# Substitutions in a minibinder against a bacterial HD/PDEase domain-containing protein

The surface covered by this binder was a patch of helices and adjoining loops on a bacterial HD/PDEase domain-containing protein. It mixed exposed aromatic and aliphatic side chains with acidic and basic ones. The 65-residue binder met it with two helices and an N-terminal loop.

Target sequence: MKNEIISLFPEIDQIKDEDLKKKVICVWEEAITQGGWMVKDLDKIPFTLLIPDCKTNLIEHTRAVTHTAMEAAKVILKFYKEQVTIDLDLLLAGGILHDVGKLLEYAPVEGKITKSRRGRLIRHPFSGASLAYKHGLPDEVIHMIATHAREGDGGFRSVEAVIIHYADYINFESLGGKV

Starting binder: RSDFFFNDDDDDAIAAQYRRQADAAEEILRELGANGELTSEDKELLELFLEFANRIRRKYARRRR

Predicted starting complex, target first:
Amino acid sequence: MKNEIISLFPEIDQIKDEDLKKKVICVWEEAITQGGWMVKDLDKIPFTLLIPDCKTNLIEHTRAVTHTAMEAAKVILKFYKEQVTIDLDLLLAGGILHDVGKLLEYAPVEGKITKSRRGRLIRHPFSGASLAYKHGLPDEVIHMIATHAREGDGGFRSVEAVIIHYADYINFESLGGKV
Amino acid sequence: RSDFFFNDDDDDAIAAQYRRQADAAEEILRELGANGELTSEDKELLELFLEFANRIRRKYARRRR
Repeated sequence: MKNEIISLFPEIDQIKDEDLKKKVICVWEEAITQGGWMVKDLDKIPFTLLIPDCKTNLIEHTRAVTHTAMEAAKVILKFYKEQVTIDLDLLLAGGILHDVGKLLEYAPVEGKITKSRRGRLIRHPFSGASLAYKHGLPDEVIHMIATHAREGDGGFRSVEAVIIHYADYINFESLGGKV
Repeated sequence: RSDFFFNDDDDDAIAAQYRRQADAAEEILRELGANGELTSEDKELLELFLEFANRIRRKYARRRR
């Protein structure tokens, strides 16, 4: 399963900290197993249920958000490095993991992917943060996951969490999502 | 690498945010746990989140006191 996850998310190989890389993979492995998915089926999962007939899958979206976040971070560091600190390994980990809880939030029901029973009770920022905590991810990564969606609105976001939040919404709204 | 958070004003915002998120998770555990609607796996996820949130709340709330 490890090599299959790296094949889905080549950005994992950009993480320089080997311990962090292993933990990111472990979170995806547990989400796949606990959600009852096969790796081959992950590209059939729409990244959101909020866009009718969504053509973008969870893998594409996760990668696009990660790339968007990394490019935004490069610009911010280019202009503001004396004022802000951004850890690019932690940012990569946050991008790759931000939607991992959707594997617990969604399930196939009668040939359609819809909200699971658990997904009606526990949204993916919470379940994703819980899995990251379980696997010993740094607090900064857990914070990015926990706050990337509406659950972080009106509250505190670290610099990395701000970047992930807006990278997520840039991609969502560009594909027709409504906030 | 510096601290996760950078100043004392952030400490209040962080503690308040994780208080709200912990309260939401506790409400789910209380209401649906009492009704038998949560599996052991559901409870584990909520309890893990509560552990994280409450650790962050206590860490940053204590800086003020």

Every structure and effect described here was computed rather than measured, with outcomes judged from the predicted interface. Each trial altered the parent sequence, meaning the best binder so far, and was compared with it.

## Trial 1: Glu41Gln

Glu41, in the binder's second helix, grazed target Gln34 and Arg118. Changing it to glutamine left the ranking about level. Gln41 rested against Gln34 and hydrogen-bonded to Arg118, apparently adding little, and was not kept.

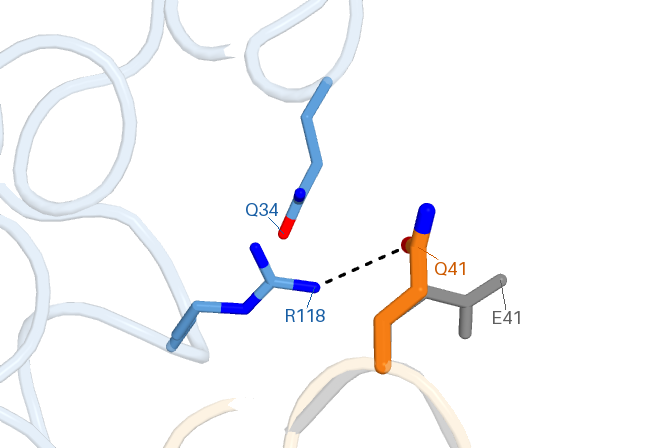
Glu41Gln beside target Gln34 and Arg118, with the old side chain gray, the new one orange and target residues blue. In every panel, a dashed line is a polar contact in that particular model; some don't hold up in repeat predictions, and the text doesn't count them.

## Trial 2: Asp3Leu

Asp3, in the binder's N-terminal loop, had no lasting target contact. The predicted effect of leucine was neutral, so the parent sequence stayed. Leu3 reached target Asp139 and His143, polar partners that may offer a hydrocarbon little reward.

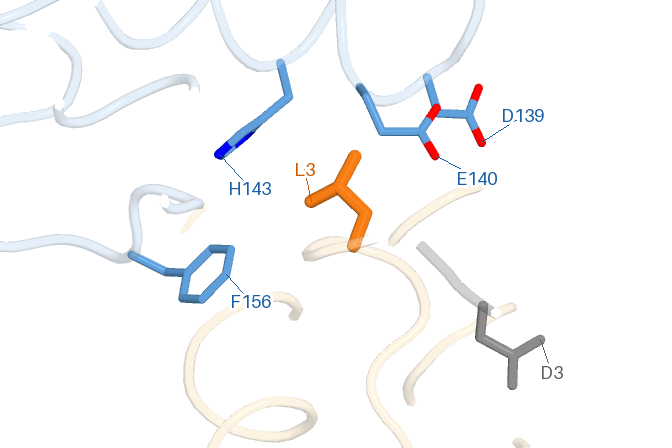
Asp3Leu near target Asp139 and His143, with the old binder laid onto the new pose.

## Trial 3: Ile56Val

Binder Ile56, in the second helix, lay against target Asp139. Valine ranked about the same and was not adopted. One carbon smaller, it only brushed Asp139, suggesting that close packing here mattered little.

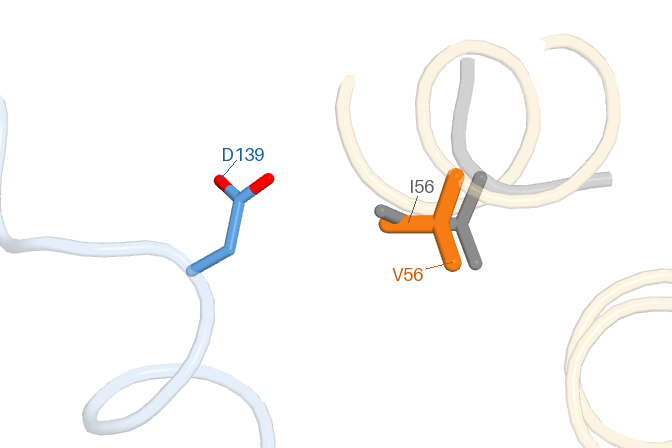
Ile56Val beside target Asp139.

## Trial 4: Phe4Leu

Phe4, in the binder's loop, covered target Asp139, Glu140 and His143. Leucine came out even in the prediction and was set aside. It retained only Glu140, so the ring's wider coverage seemed dispensable.

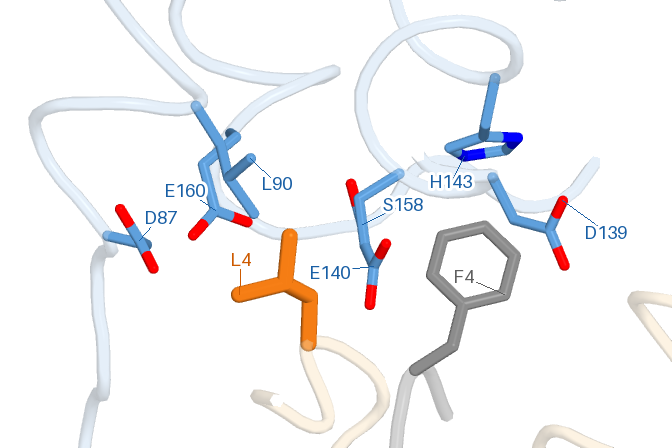
Phe4Leu near target Asp139, Glu140 and His143.

## Trial 5: Gln21Leu

Gln21, in the binder's first helix, touched target Phe126 and hydrogen-bonded to the backbone of Glu151. Leucine was predicted to boost binding and entered the parent sequence.

Leu21 packed against Glu151. Nearby, binder Ala13 met target Phe156, while binder Gln17 gained contact with target Thr147 and a hydrogen bond to the Gly152 backbone. Leucine costs less to remove from water than glutamine, and may also have let this helix settle more closely.

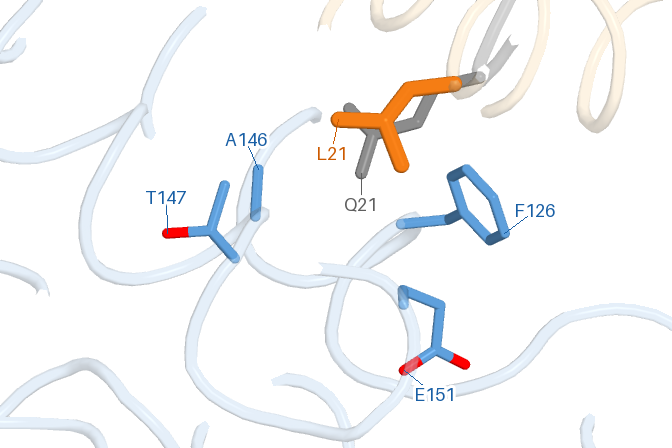
Gln21Leu among target Phe126, Ala146, Thr147 and Glu151.

## Trial 6: Phe4Ser, Glu37Leu, Leu48Phe and Phe49Ile

In the binder's loops, Phe4 touched target Glu140 and His143, and the Glu37 backbone bonded to target Arg117. In its second helix, Leu48 lay across target Ser130, Tyr133 and Lys134, while Phe49 contacted target Phe126, Ala129 and Ala146 and made a backbone hydrogen bond to Ser130.

The combination ranked lower and was dropped. The binder shifted: Phe48 kept the same partners, but Ile49 held only Phe126, and both loop contacts faded. Losing the large ring at 49 was a plausible cause, though not an isolated one.

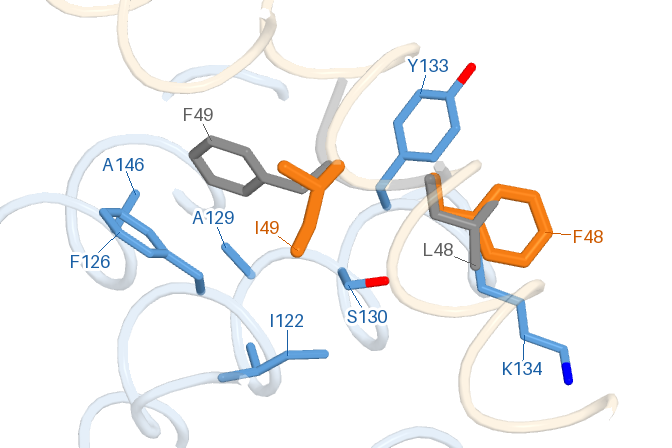
Phe49Ile and Leu48Phe near target Phe126, Ser130 and Tyr133.

## Trial 7: Arg1Gln, Phe6Tyr, Asp10Tyr and Gln17Leu

In the binder's loop, Arg1 skimmed target Thr85 and Phe6 had no regular partner. In its first helix, Asp10 touched target Phe156, while Gln17 met target Thr147 and Gly155 and hydrogen-bonded to the Gly152 and Phe156 backbones.

The ranking hardly moved, and the parent sequence stood. Tyr10 retained Phe156, but Leu17 could not make glutamine's hydrogen bonds. A new one from binder Arg20 to the target Glu151 backbone may have compensated.

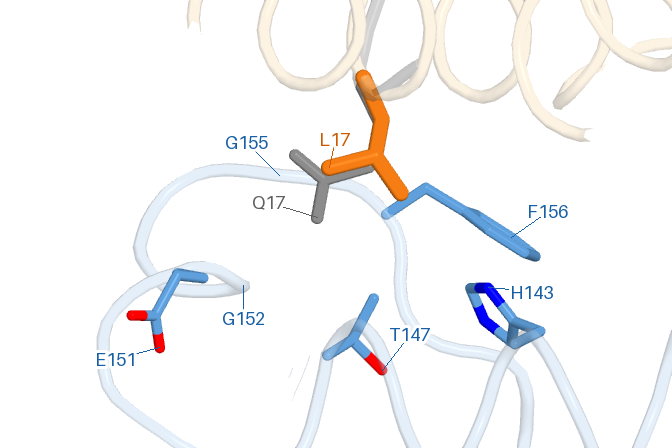
Gln17Leu near target Thr147, Gly152 and Phe156.

## Trial 8: Arg1Gln, Phe4Leu, Ala13Glu and Gln17Leu

Binder Arg1, Phe4 and Gln17 had the contacts just described, and first-helix Ala13 rested on target Phe156. The predicted effect was again neutral, and nothing was carried forward. Glu13 and Leu17 made only glancing contacts, while binder Arg20 again bonded to target Glu151. The Gln17 hydrogen bonds thus appeared replaceable.

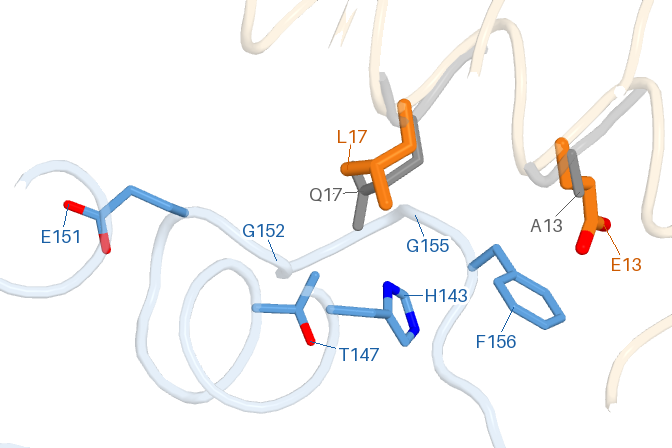
Gln17Leu and Ala13Glu near target Glu151 and Phe156.

## Trial 9: Leu21Ala, Glu51Asn, Phe52Leu and Arg55Met

Binder Leu21 touched target Glu151. Along the second helix, Glu51 hydrogen-bonded to target Tyr133, Phe52 sat among target Tyr133, Asp139 and Ile142, and Arg55 formed a salt bridge with Asp139.

This variant came out far behind in the prediction and was discarded. It could not be placed reliably on the target, so its contacts were unknown. Disturbing three neighbors around Tyr133 and Asp139 while trimming Leu21 probably removed too much support.

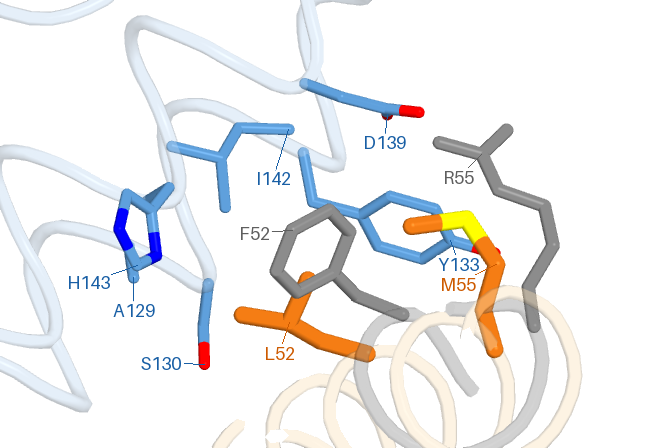
Phe52Leu and Arg55Met with target Tyr133, Asp139 and Ile142.

## Trial 10: Ile14Gln, Gln17Met, Ala24Gly and Phe52Leu

On the binder's first helix, Ile14 and Gln17 engaged the target's Phe156 loop, and Ala24 grazed target Phe126. Binder Phe52 lay beside target Tyr133 and Asp139.

The set ranked far lower and was rejected. The binder moved, its Asp10 and Ala13 left Phe156, and Leu52 exchanged Asp139 for target Ala129. A polar residue at 14, a helix-loosening glycine and the missing ring at 52 could each have contributed.

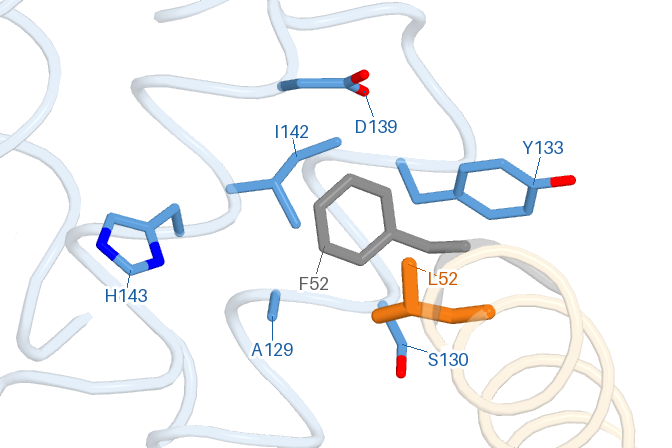
Phe52Leu among target Ala129, Tyr133, Asp139 and Ile142.

## Trial 11: Ala24Thr

Binder Ala24 only just reached target Phe126. Threonine made no appreciable difference to the ranking and was not retained. It packed more fully against the ring, perhaps at the cost of partly burying a hydroxyl.

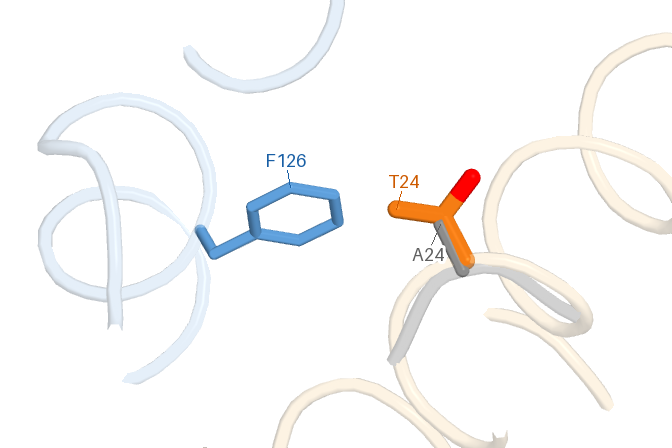
Ala24Thr beside target Phe126.

## Trial 12: Phe4Tyr

Binder Phe4 leaned on target Glu140 and His143. Tyrosine finished level in the prediction, leaving the parent sequence unchanged. Tyr4 hydrogen-bonded to target Glu160 and the Thr85 backbone, seemingly trading one modest loop contact for another.

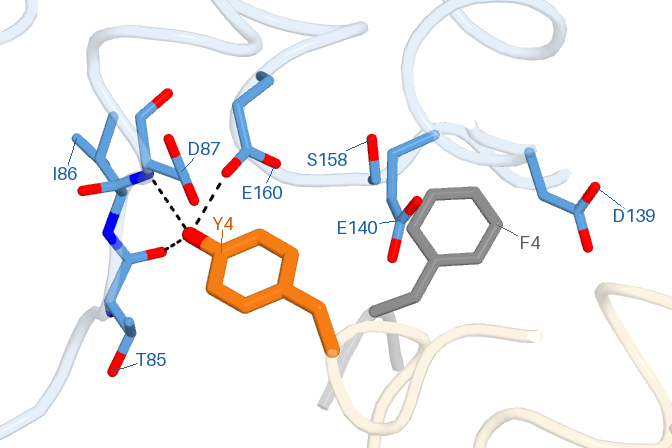
Phe4Tyr near target Thr85, Glu140 and Glu160.

## Trial 13: Asp3Leu, Ala13Glu, Leu32Ala and Phe52His

Binder Asp3 had no steady partner, while first-helix Ala13 and Leu32 touched target Phe156 and Leu121, respectively. Binder Phe52 contacted target Tyr133, Asp139 and Ile142.

The predicted effect was positive, and all four joined the parent sequence. Leu3 stayed free, Glu13 retained Phe156, and Ala32 scarcely reached Leu121, which binder Glu37 now contacted. His52 kept all three partners. Its flat, polar ring may suit a site containing aspartate, but no variant separated its contribution from the others.

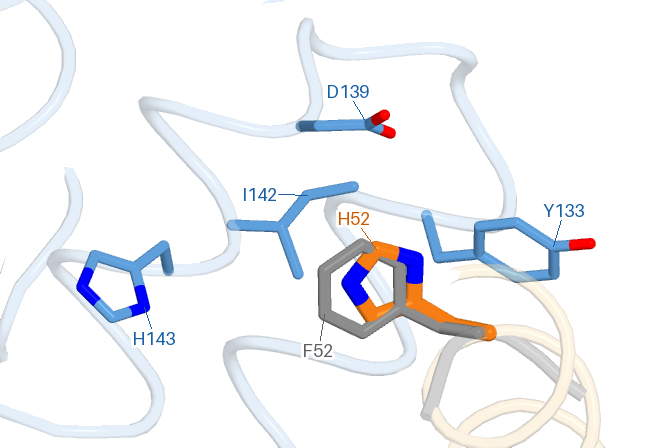
Phe52His among target Tyr133, Asp139, Ile142 and His143.

## Trial 14: Phe5Gly, Ala25Tyr, Ala32Val and Glu41Asp

All four binder residues made light contacts: loop Phe5 with target Gln83 and Val84, and helical Ala25, Ala32 and Glu41 with target Phe126, Leu121 and Arg118, respectively.

Together the substitutions were predicted to diminish binding, and none was kept. Tyr25 packed against Phe126 and bonded to its backbone, and Val32 met Leu121. However, Gly5 lost touch, and binder Glu37 left target Arg117 and Leu121. These mixed changes did not clearly explain the decline.

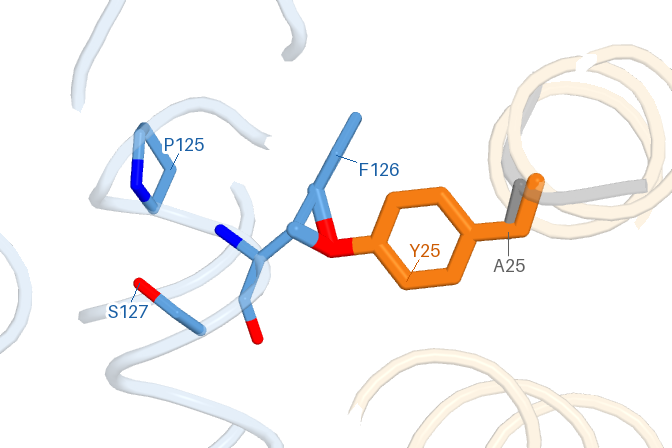
Ala25Tyr beside target Pro125, Phe126 and Ser127.

## Trial 15: Leu3Ile, Tyr18Phe, Glu41Asp and Arg55Glu

On the binder, Leu3 was free, first-helix Tyr18 hydrogen-bonded to target His143, Glu41 brushed target Arg118, and Arg55 paired with target Asp139.

The variant ranked lower, so the parent sequence remained. Phe18 still touched His143 but lacked the bonding hydroxyl, and Glu55 bonded to target Tyr133 instead of Asp139. The lost hydrogen bond and the charge reversal near an aspartate were both likely costs.

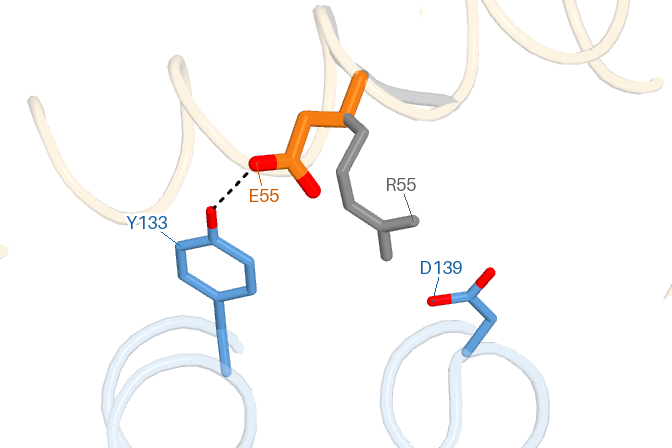
Arg55Glu near target Tyr133 and Asp139.

## Trial 16: Leu3Asp, Phe4Leu, Leu21Gln and Asp42Glu

Binder Leu3 had no partner, Phe4 now grazed target Gln83, and Leu21 touched target Glu151. Second-helix Asp42 formed salt bridges with target Arg117 and Arg118.

The predicted effect was strongly negative, and the set was dropped. The longer Glu42 bridged only to Arg117, though it still touched Arg118. Gln21 returned to target Phe126, and the neighboring contacts gained in trial 5 disappeared. That reversal probably mattered, possibly compounded by the lost salt bridge.

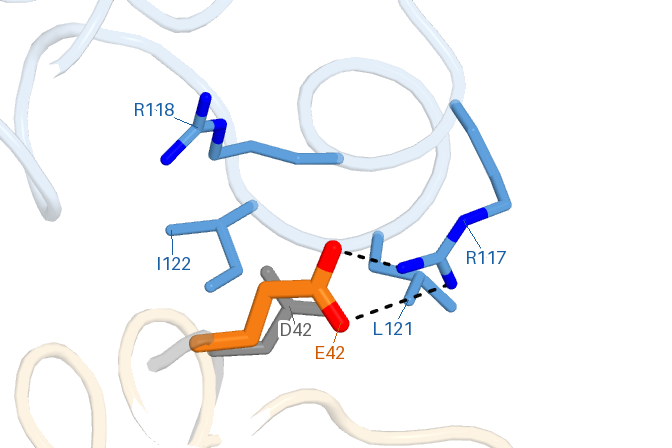
Asp42Glu near target Arg117 and Arg118.

## The final design

The best design came from trial 13 and carried Asp3Leu, Ala13Glu, Gln21Leu, Leu32Ala and Phe52His. It ranked far higher than the start, with a confidently predicted interface.

Final binder: RSLFFFNDDDDDEIAAQYRRLADAAEEILREAGANGELTSEDKELLELFLEHANRIRRKYARRRR

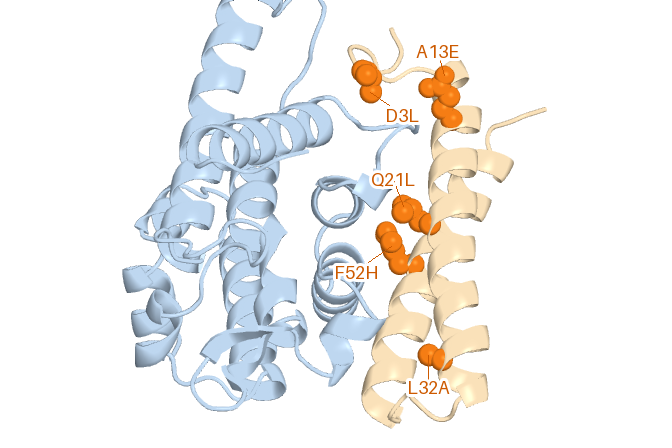
The final complex, with the target pale blue, the binder pale orange and side chains differing from the start as orange spheres.

## What this target wanted from a binder

The predictions favored leucine at binder position 21, the only substitution that helped on its own, alongside nonpolar Ile14 against target Phe156. On the second helix, hydrophobic Leu45, Leu46, Leu48 and Phe49 covered the surface around target Ile122, Phe126 and Ser130, although 45 and 46 were never varied.

Evidence from combined substitutions pointed to rings at binder positions 49 and 52, with histidine suitable at 52. It also supported matched polar partners: binder Asp42 for target Arg117 and Arg118, binder Arg55 for target Asp139, and binder Tyr18 for target His143.

The predictions disfavored combinations that made those rings aliphatic, broke those pairings or replaced Leu21. Extra contacts from the binder's N-terminal loop or positions 24 and 41 brought no predicted gain by themselves.